The target is a bacterial ABM domain-containing protein.

Target sequence (residues cited without a prefix): MNEFKTENKPFVLIARIHVKPGNVDQYLEIAAKVDAEVENSEPGMLFHNFDADPSDPLSFTWTEVYKNDAALIAHINNPPVQGYVEQHAELGDGFEIEIYGELGEEAIEAVKALGVPFKHFVTTDVGYVRQSITG

Starting antibody Fv (heavy chain H:, light chain L:, each numbered sequentially): VH: EVQLVQSGAEVKKPGSSVKVSCKASGYSFSIFKISWVRQAPGQGLEWMGEILPLDDVTYYAQKFQGRVTITADESTSTAYMELSSLRSEDTAVYYCARKEIESFLLAYWGQGTLVTVSS VL: NFMLTQPHSVSESPGKTVTISCTRSSGSIRTNFVQWYQQRPGSAPTTVIYRYTNRASGVPDRFSGSIDSSSNSASLTISGLKTEDEADYYCQSADSDRIVIVFGGGTKLTVL

Computed backbone of the complex, before any changes:
């Protein structure tokens, strides 16, 4: 395993979700199911939250904090997560990803393979991560 | 381009083991799962199991649990499938395939490896 | 687990249309995507349709996929049949909870 894949360089992923009219209750069911599976199976997912847009009842956001690149690659290859993505194709009509922080080339390749709009906000020299988050 | 190149045909005796290799190129080997699928002569496709090379996490079909071992070597970009305690029913073509991230699609397949089990 | 049932064989004349069914035995056909593979003798399978209806790159538009919730099935339809379409066709889905890939039994298409 490459050093940069396991190095503690946490980053933030925002997934912007749009749900088809009439499907919100069903969507919240699949979101709750995958959230529980991620909590139980992904120790590298440090924060995983599904929140509603106050100005659009059909728009939601996953906010995710990953320990490192390996945590992201494990997440997108996790079968419950893949099952959720397949259910999204029926219930939703928008799925966009933004990532804030440092990513290696292989992690970028993995995110692009999801086939959804993706924007990477490259890190600057400004920022910090407290030890309590990296453990 | 994505390529999966498998080791050559093998003839084995009942009770022995076989280890088939699958060398990947044209993509980042560590981040995509490799599945193994077999096909007995005149029969259909049968999924055996898979591995994610990055973390060596494997899943096996129940039918093969205890007899199959799937491994990966990141340094050579090569996956392996070992099947033990071979029987005549294990005569088949064994395929490796790359599983896609966004679905359970097996988009890229190796050429297949014929394993013949005969006394 | 569930099974995917396909007809064992289908045949039709060149220029005609054939439909190959893939029926899921338990749980909804909409639970996980259905893929379709073509396999010629001596060759590895190749993707024809993925995610129920999407044609793989290079696959002619006379190949199409569909699903029918009322019969709990997916279908591969091939119009304008050509002799080169003669092959085995497999549907495939998954059980994301049990972490299993499931293939249909396969359908031999004969073009005569």
């Amino acid at each position: 395993m490459n050093e940069f894949k396991t190095e503690n360089k946490p980053f933030v992923l925002i997934a912007r979700i749009h749900v088809k009219p009439g499907n919100v209750d069903q969507y919240l069911e699949i979101a709750a199911k995958v959230d529980a599976e991620v909590e139980n199976s992904e120790p590298g997912m440090l924060f995983h939250n599904f929140d509603a847009d106050p100005s659009d009842p059909l728009s939601f956001t996953w906010t995710e904090v990953y320990k490192n690149d390996a945590a992201l690659i494990a997440h997108i290859n996790n079968p419950p997560v893949q099952g959720y993505v397949e259910q999204h194709a029926e219930l939703g009509d928008g799925f966009e990803i933004e990532i804030y922080g440092e990513l290696g080339e292989e992690a970028i390749e993995a995110v692009k393979a999801l086939g959804v709009p993706f924007k990477h906000f490259v890190t600057t020299d400004v920022g910090y991560v407290r030890q309590s988050i990296t453990g | 381009e994505v390529q999966l190149v498998q080791s050559g045909a093998e003839v084995k005796k009942p009770g022995s083991s076989v280890k088939v290799s699958c060398k990947a190129s044209g993509y980042s080997f560590s981040i995509f799962k490799i599945s193994w699928v077999r096909q007995a002569p005149g029969q259909g496709l049968e999924w055996m199991g898979e591995i994610l090379p990055l973390d060596d996490v494997t899943y096996y079909a129940q039918k093969f649990q205890g007899r199959v071992t799937i491994t990966a070597d990141e340094s050579t970009s090569t996956a392996y499938m070992e099947l033990s305690s071979l029987r005549s029913e294990d005569t088949a073509v064994y395929y490796c395939a790359r599983k896609e991230i966004e679905s359970f699609l097996l988009a890229y397949w190796g050429q297949g490896t014929l394993v013949t089990v005969s006394s | 687990n569930f099974m995917l049932t396909q007809p064992h064989s289908v045949s039709e004349s060149p220029g005609k249309t054939v439909t190959i069914s893939c029926t899921r035995s338990s749980g909804s056909i909409r639970t996980n995507f259905v893929q379709w593979y073509q396999q010629r003798p001596g060759s590895a399978p190749t993707t024809v349709i993925y995610r129920y209806t999407n044609r793989a790159s290079g696959v002619p538009d006379r190949f199409s996929g569909s699903i029918d919730s009322s019969s709990n099935s997916a279908s591969l339809t091939i119009s304008g049949l050509k002799t080169e379409d003669e092959a085995d066709y497999y549907c495939q889905s998954a059980d994301s909870d049990r972490i299993v890939i499931v293939f249909g039994g396969g359908t031999k298409l004969t073009v005569l």

All structures and outcomes here are predicted, and none comes from measurement.

## Trial 1: H:104

H:F104 in CDR-H3 rests against target P79, Q82 and E86, with a backbone hydrogen bond to E86. Introduce F to T at this position and what you get is a large decline in predicted binding. No reliable pose emerges, probably because threonine is too small to cover the ring's footprint.

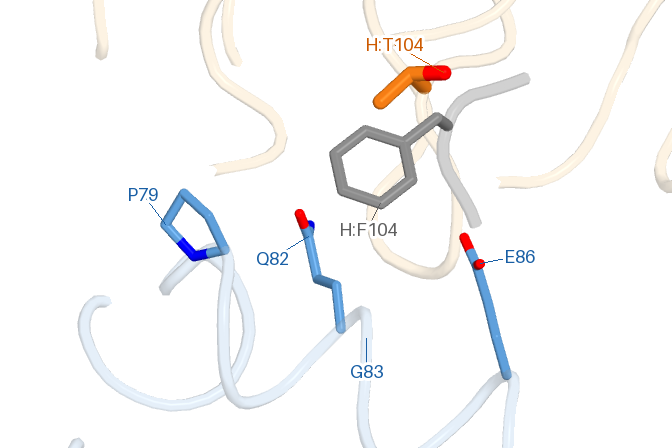
F to T at position H:104, old side chain gray and new orange, with target P79, Q82 and E86 in blue. These views use one predicted model apiece and draw its polar contacts as dashes; the description keeps to bonds found in a majority of the models.

## Trial 2: H:54

H:L54 in CDR-H2 contacts target K5, A70 and I73. Once L to K is introduced here, the modelled interaction weakens sharply relative to the template, the best design so far. The binder's placement becomes uncertain. A positive charge likely suits neither the nonpolar patch nor nearby K5.

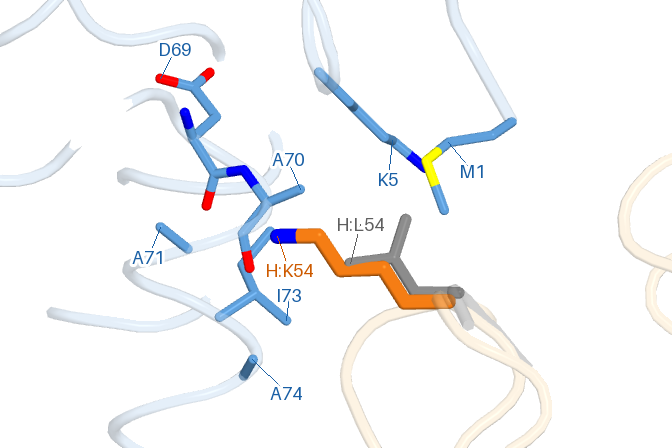
L to K at position H:54, overlaid on the template's pose near target K5, A70 and I73.

## Trial 3: H:101

This trial evaluates I to L at position H:101 in CDR-H3. The isoleucine nestles among target I76, A110, A113 and L114, and makes a backbone hydrogen bond to Q82. The variant is predicted to bind far more weakly than the template. It has no dependable pose, suggesting that side-chain branching matters here.

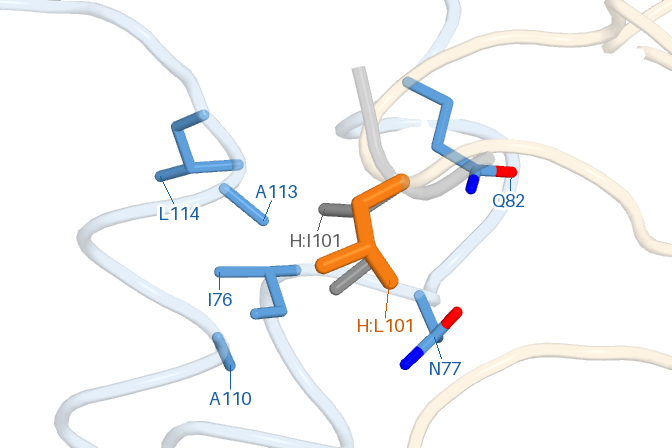
I to L at position H:101, with target I76, A110, A113 and L114.

## Trial 4: H:31 and H:54

The substitutions are I to Q at position H:31 and L to F at position H:54. H:I31 in CDR-H1 contacts target I73, E106, E109 and A110, with a backbone hydrogen bond to N77, while H:L54 meets K5, A70 and I73. In models of the complex, the variant binds much less favorably than the template. Its pose is unresolved. Glutamine's polarity or phenylalanine's bulk could be responsible.

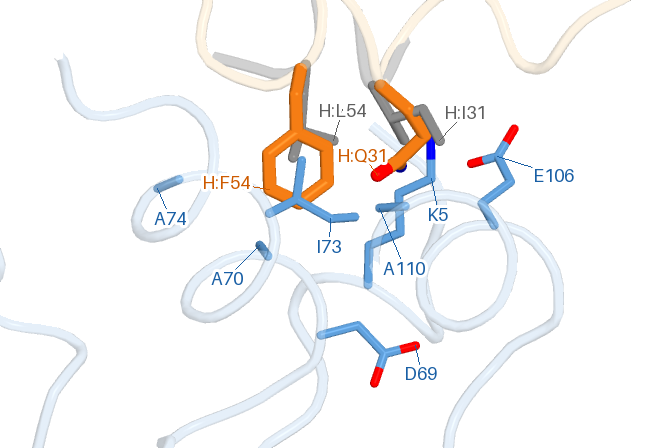
I to Q at position H:31 and L to F at position H:54, overlaid on the template's pose near target A70, I73 and A110.

## Trial 5: H:31 and H:103

H:I31 lies against target I73 and A110, whereas H:S103 only grazes Q82 and E86. Introduce I to K at position H:31 with S to N at position H:103, and predicted binding falls steeply. No trustworthy pose remains. Losing the nonpolar isoleucine is a plausible cause, though neither substitution is tested alone.

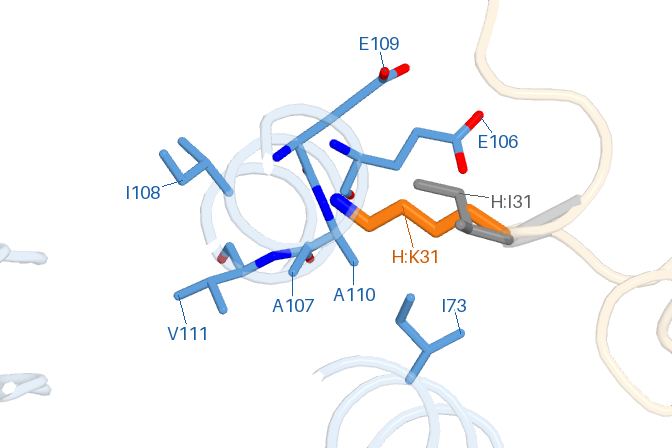
I to K at position H:31, overlaid on the template's pose near target I73, E106 and A110.

## Trial 6: H:54 and H:102

H:L54 touches target K5, A70 and I73, and H:E102 leans on L114. Once L to I at position H:54 and E to G at position H:102 are introduced, the predicted interaction strengthens. Both enter the template.

H:I54 keeps the I73 contact, which H:L52 now shares. H:G102 skims I76, Q82, V85, E86 and L114, and H:I101 loses its backbone bond to Q82. Removing a carboxylate beside nonpolar L114 may help, but the two effects cannot be separated.

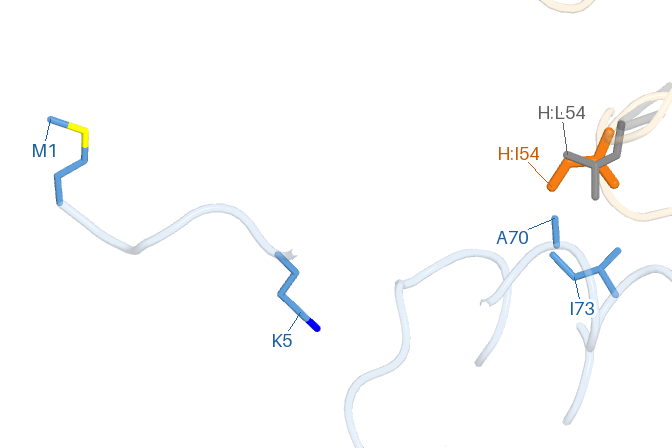
L to I at position H:54, with target K5, A70 and I73.

## Trial 7: H:32 and H:101

This trial evaluates F to H at position H:32 and I to L at position H:101. Both original residues contact target A113, and H:I101 also reaches I76, A110 and L114. Computed binding is weaker than the template's.

The histidine finds no stable contact, and the leucine loses L114. H:S103 gains a backbone hydrogen bond to Q82, while H:F104 loses its own to E86. Poorer nonpolar packing would fit trial 3, although histidine may contribute.

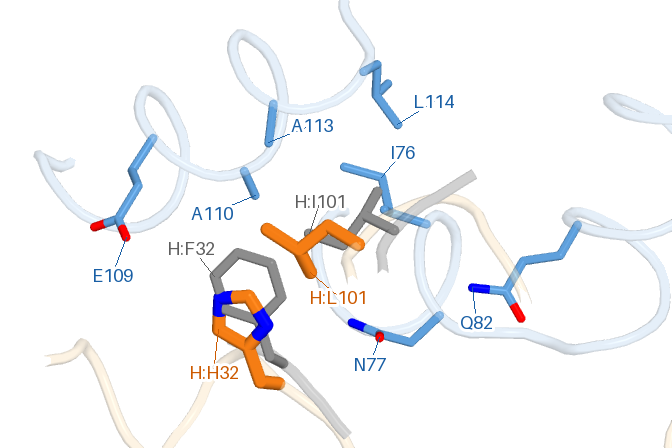
F to H at position H:32 and I to L at position H:101, with target I76, A113 and L114.

## Trial 8: H:54 and H:100

I to L at position H:54, which contacts target I73, accompanies E to G at position H:100, which brushes Q82. In the modelled complex, this variant binds far less favorably than the template. No convincing pose forms. Since the starting design accommodates leucine, suspicion falls on the added glycine loosening CDR-H3, though that is unproven.

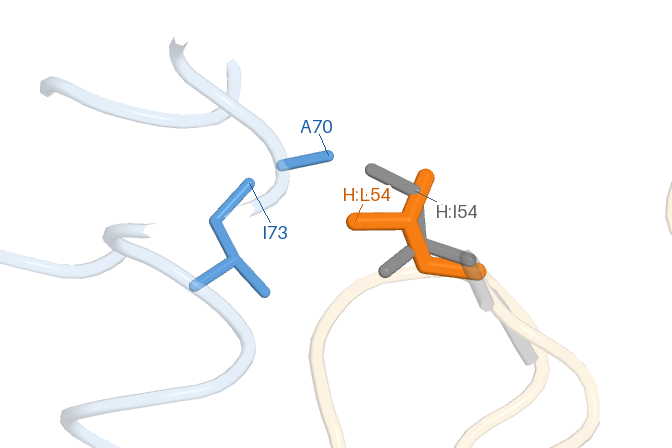
I to L at position H:54, with target A70 and I73.

## Trial 9: H:103

H:S103 sits just within reach of target Q82 and E86. Introduce S to D here and the result is a large drop in predicted binding.

The aspartate holds no lasting contact. H:K99 loses its hydrogen bond to Q82, and H:F104 loses both its P79 contact and its backbone bond to E86, although L:R98 gains contacts with P79 and G83. Repulsion from E86 may displace the loop.

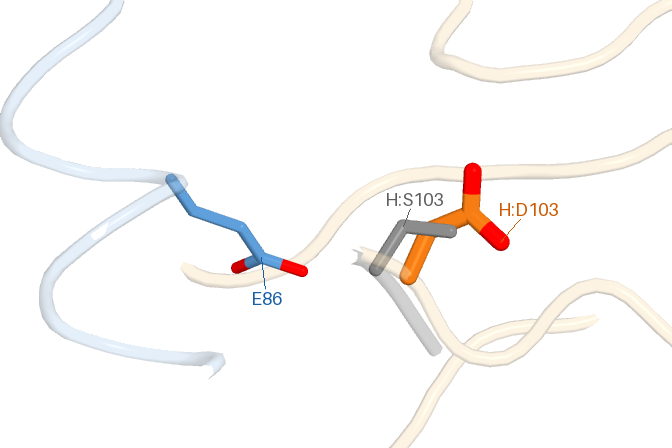
S to D at position H:103, with target E86.

## Trial 10: H:30

H:S30 in CDR-H1 scarcely reaches target E106. Once S to R is introduced at this position, the computed interaction strengthens, and the substitution joins the template. Arginine lies against E106 and forms a salt bridge with it, while H:Y59 gains contact with P79. The longer, positive side chain probably engages a charge that serine leaves unpaired.

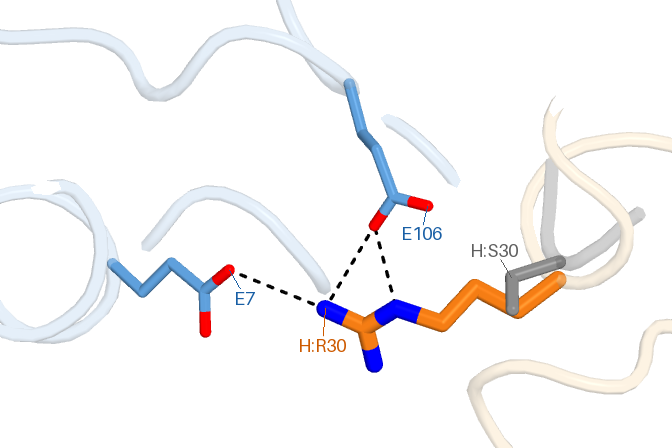
S to R at position H:30, with target E7 and E106.

## Trial 11: L:97

This trial evaluates D to S at position L:97, where the CDR-L3 aspartate forms a salt bridge with target K33. The variant is expected to bind much more weakly than the template. Serine has no consistent partner and other contacts are unchanged, which points to the lost charge pair.

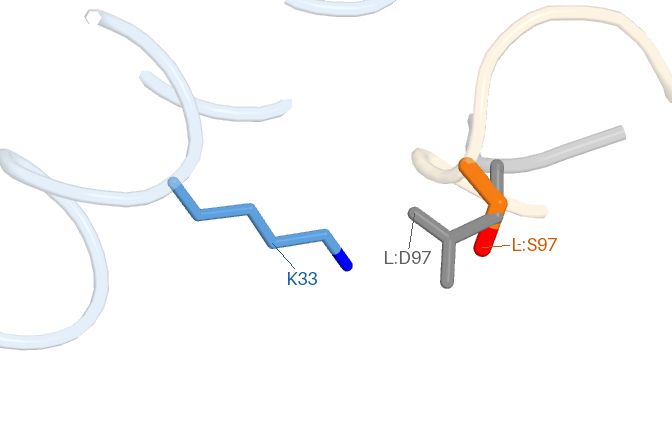
D to S at position L:97, with target K33.

## Trial 12: H:104

F to R at position H:104 replaces the ring lying across target P79, Q82 and E86. In models of the complex, this variant binds less favorably than the template. Arginine keeps Q82 and forms a salt bridge with E86, but gives up P79, and L:F33 loses its backbone hydrogen bond to E86. The charge pair apparently cannot repay those losses.

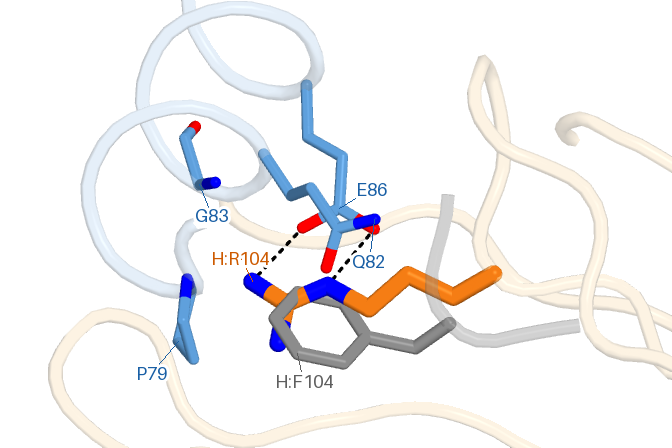
F to R at position H:104, with target P79, Q82 and E86.

## Trial 13: L:99

L:I99 in CDR-L3 presses against target P79. Introduce I to G here and what you get is an improvement in predicted binding, so the template takes the glycine. It only grazes P79, and H:K99 loses its hydrogen bond to Q82. These contacts do not explain the gain.

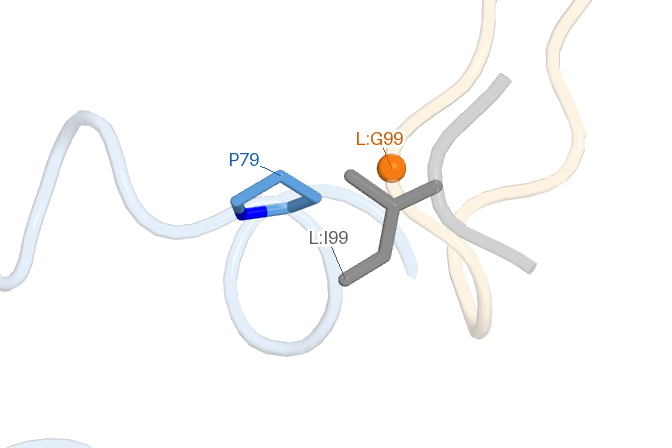
I to G at position L:99, with target P79.

## Trial 14: L:31

L:T31 in CDR-L1 lightly touches target G83, E86 and Q87. Once T to N is introduced here, the predicted interaction persists essentially unaltered, and the template keeps threonine. Asparagine still brushes E86 and Q87, suggesting that either small polar residue serves.

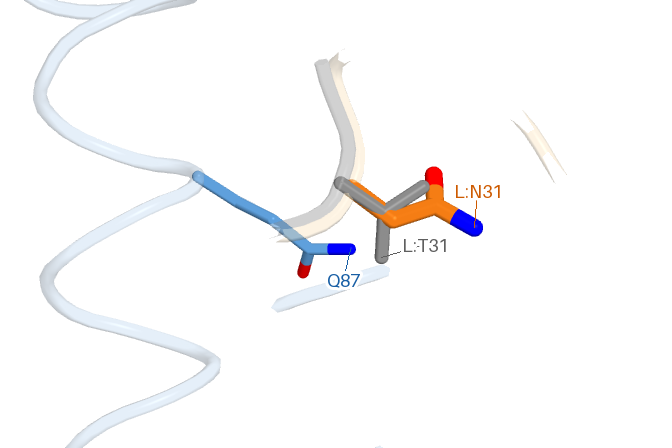
T to N at position L:31, with target Q87.

## Trial 15: H:104

This trial evaluates F to K at position H:104, where the ring covers target P79, Q82 and E86. Predicted binding is far weaker than the template's.

Lysine retains Q82 and pairs with E86 but loses P79. L:N32 gains packing against E86, and L:D97 comes close to the like-charged E37. As with arginine, a salt bridge seems a poor exchange for the broad nonpolar ring.

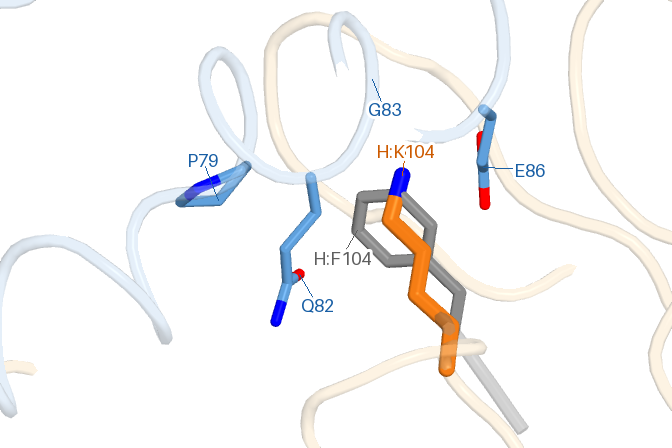
F to K at position H:104, with target P79, Q82 and E86.

## Trial 16: H:32

F to Y at position H:32 adds a hydroxyl to a ring that now only skims target E109. In the modelled complex, the variant binds about as favorably as the template, which keeps phenylalanine. Tyrosine makes glancing contact with E109 and A113, probably too little to matter.

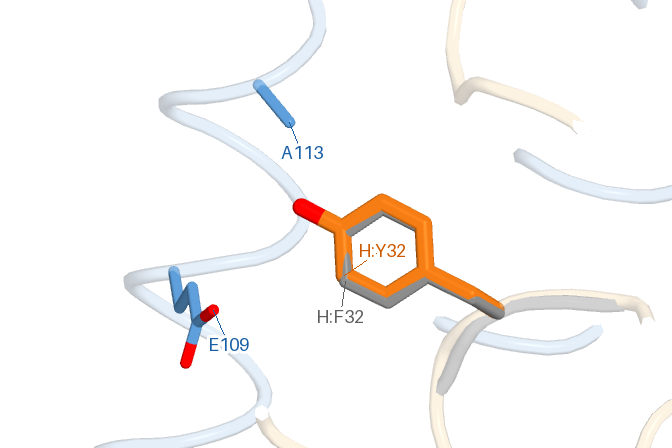
F to Y at position H:32, with target E109 and A113.

## The resulting design

The best design is that of trial 13, carrying H:R30, H:I54, H:G102 and L:G99. It is predicted to bind far better than the start, with a confidently modelled interface.

Its sequence: VH: EVQLVQSGAEVKKPGSSVKVSCKASGYSFRIFKISWVRQAPGQGLEWMGEILPIDDVTYYAQKFQGRVTITADESTSTAYMELSSLRSEDTAVYYCARKEIGSFLLAYWGQGTLVTVSS VL: NFMLTQPHSVSESPGKTVTISCTRSSGSIRTNFVQWYQQRPGSAPTTVIYRYTNRASGVPDRFSGSIDSSSNSASLTISGLKTEDEADYYCQSADSDRGVIVFGGGTKLTVL

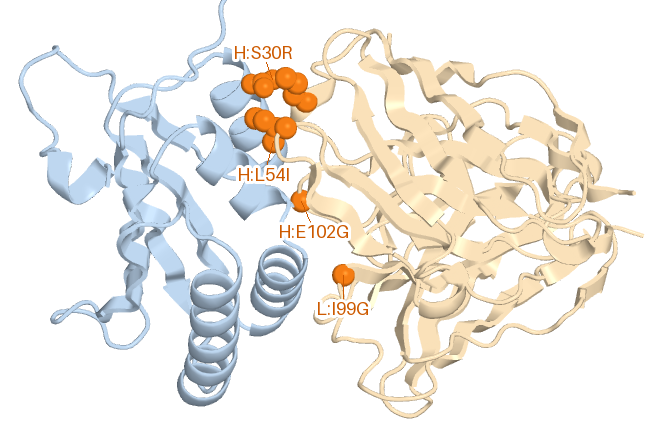
The whole final complex, target pale blue and binder pale orange, with side chains that differ from the start as orange spheres.

## What this target wants

The predictions favor closely fitted nonpolar side chains on the target's helices: isoleucine at H:101 among I76, A110, A113 and L114, phenylalanine at H:104 across P79, Q82 and E86, and an aliphatic residue at H:54 against A70 and I73. Isoleucine also seems preferred at H:31, although it is only replaced in paired substitutions.

Around these, they favor complementary charges, with arginine at H:30 facing E106 and aspartate at L:97 facing target K33. The final model also pairs L:R30 with E90 and has hydrogen bonds from H:S28 to E109, H:I31 and H:K33 to N77, and L:N32 and L:F33 to E86. Small, uncharged residues appear to suit H:102 and H:103, which make backbone hydrogen bonds to Q82, and glycine is preferred to isoleucine at L:99.

The predictions disfavor lysine at H:54, aspartate at H:103, leucine at H:101, removing the charge at L:97, and trading the H:104 ring for threonine or a basic residue, even one that pairs with E86.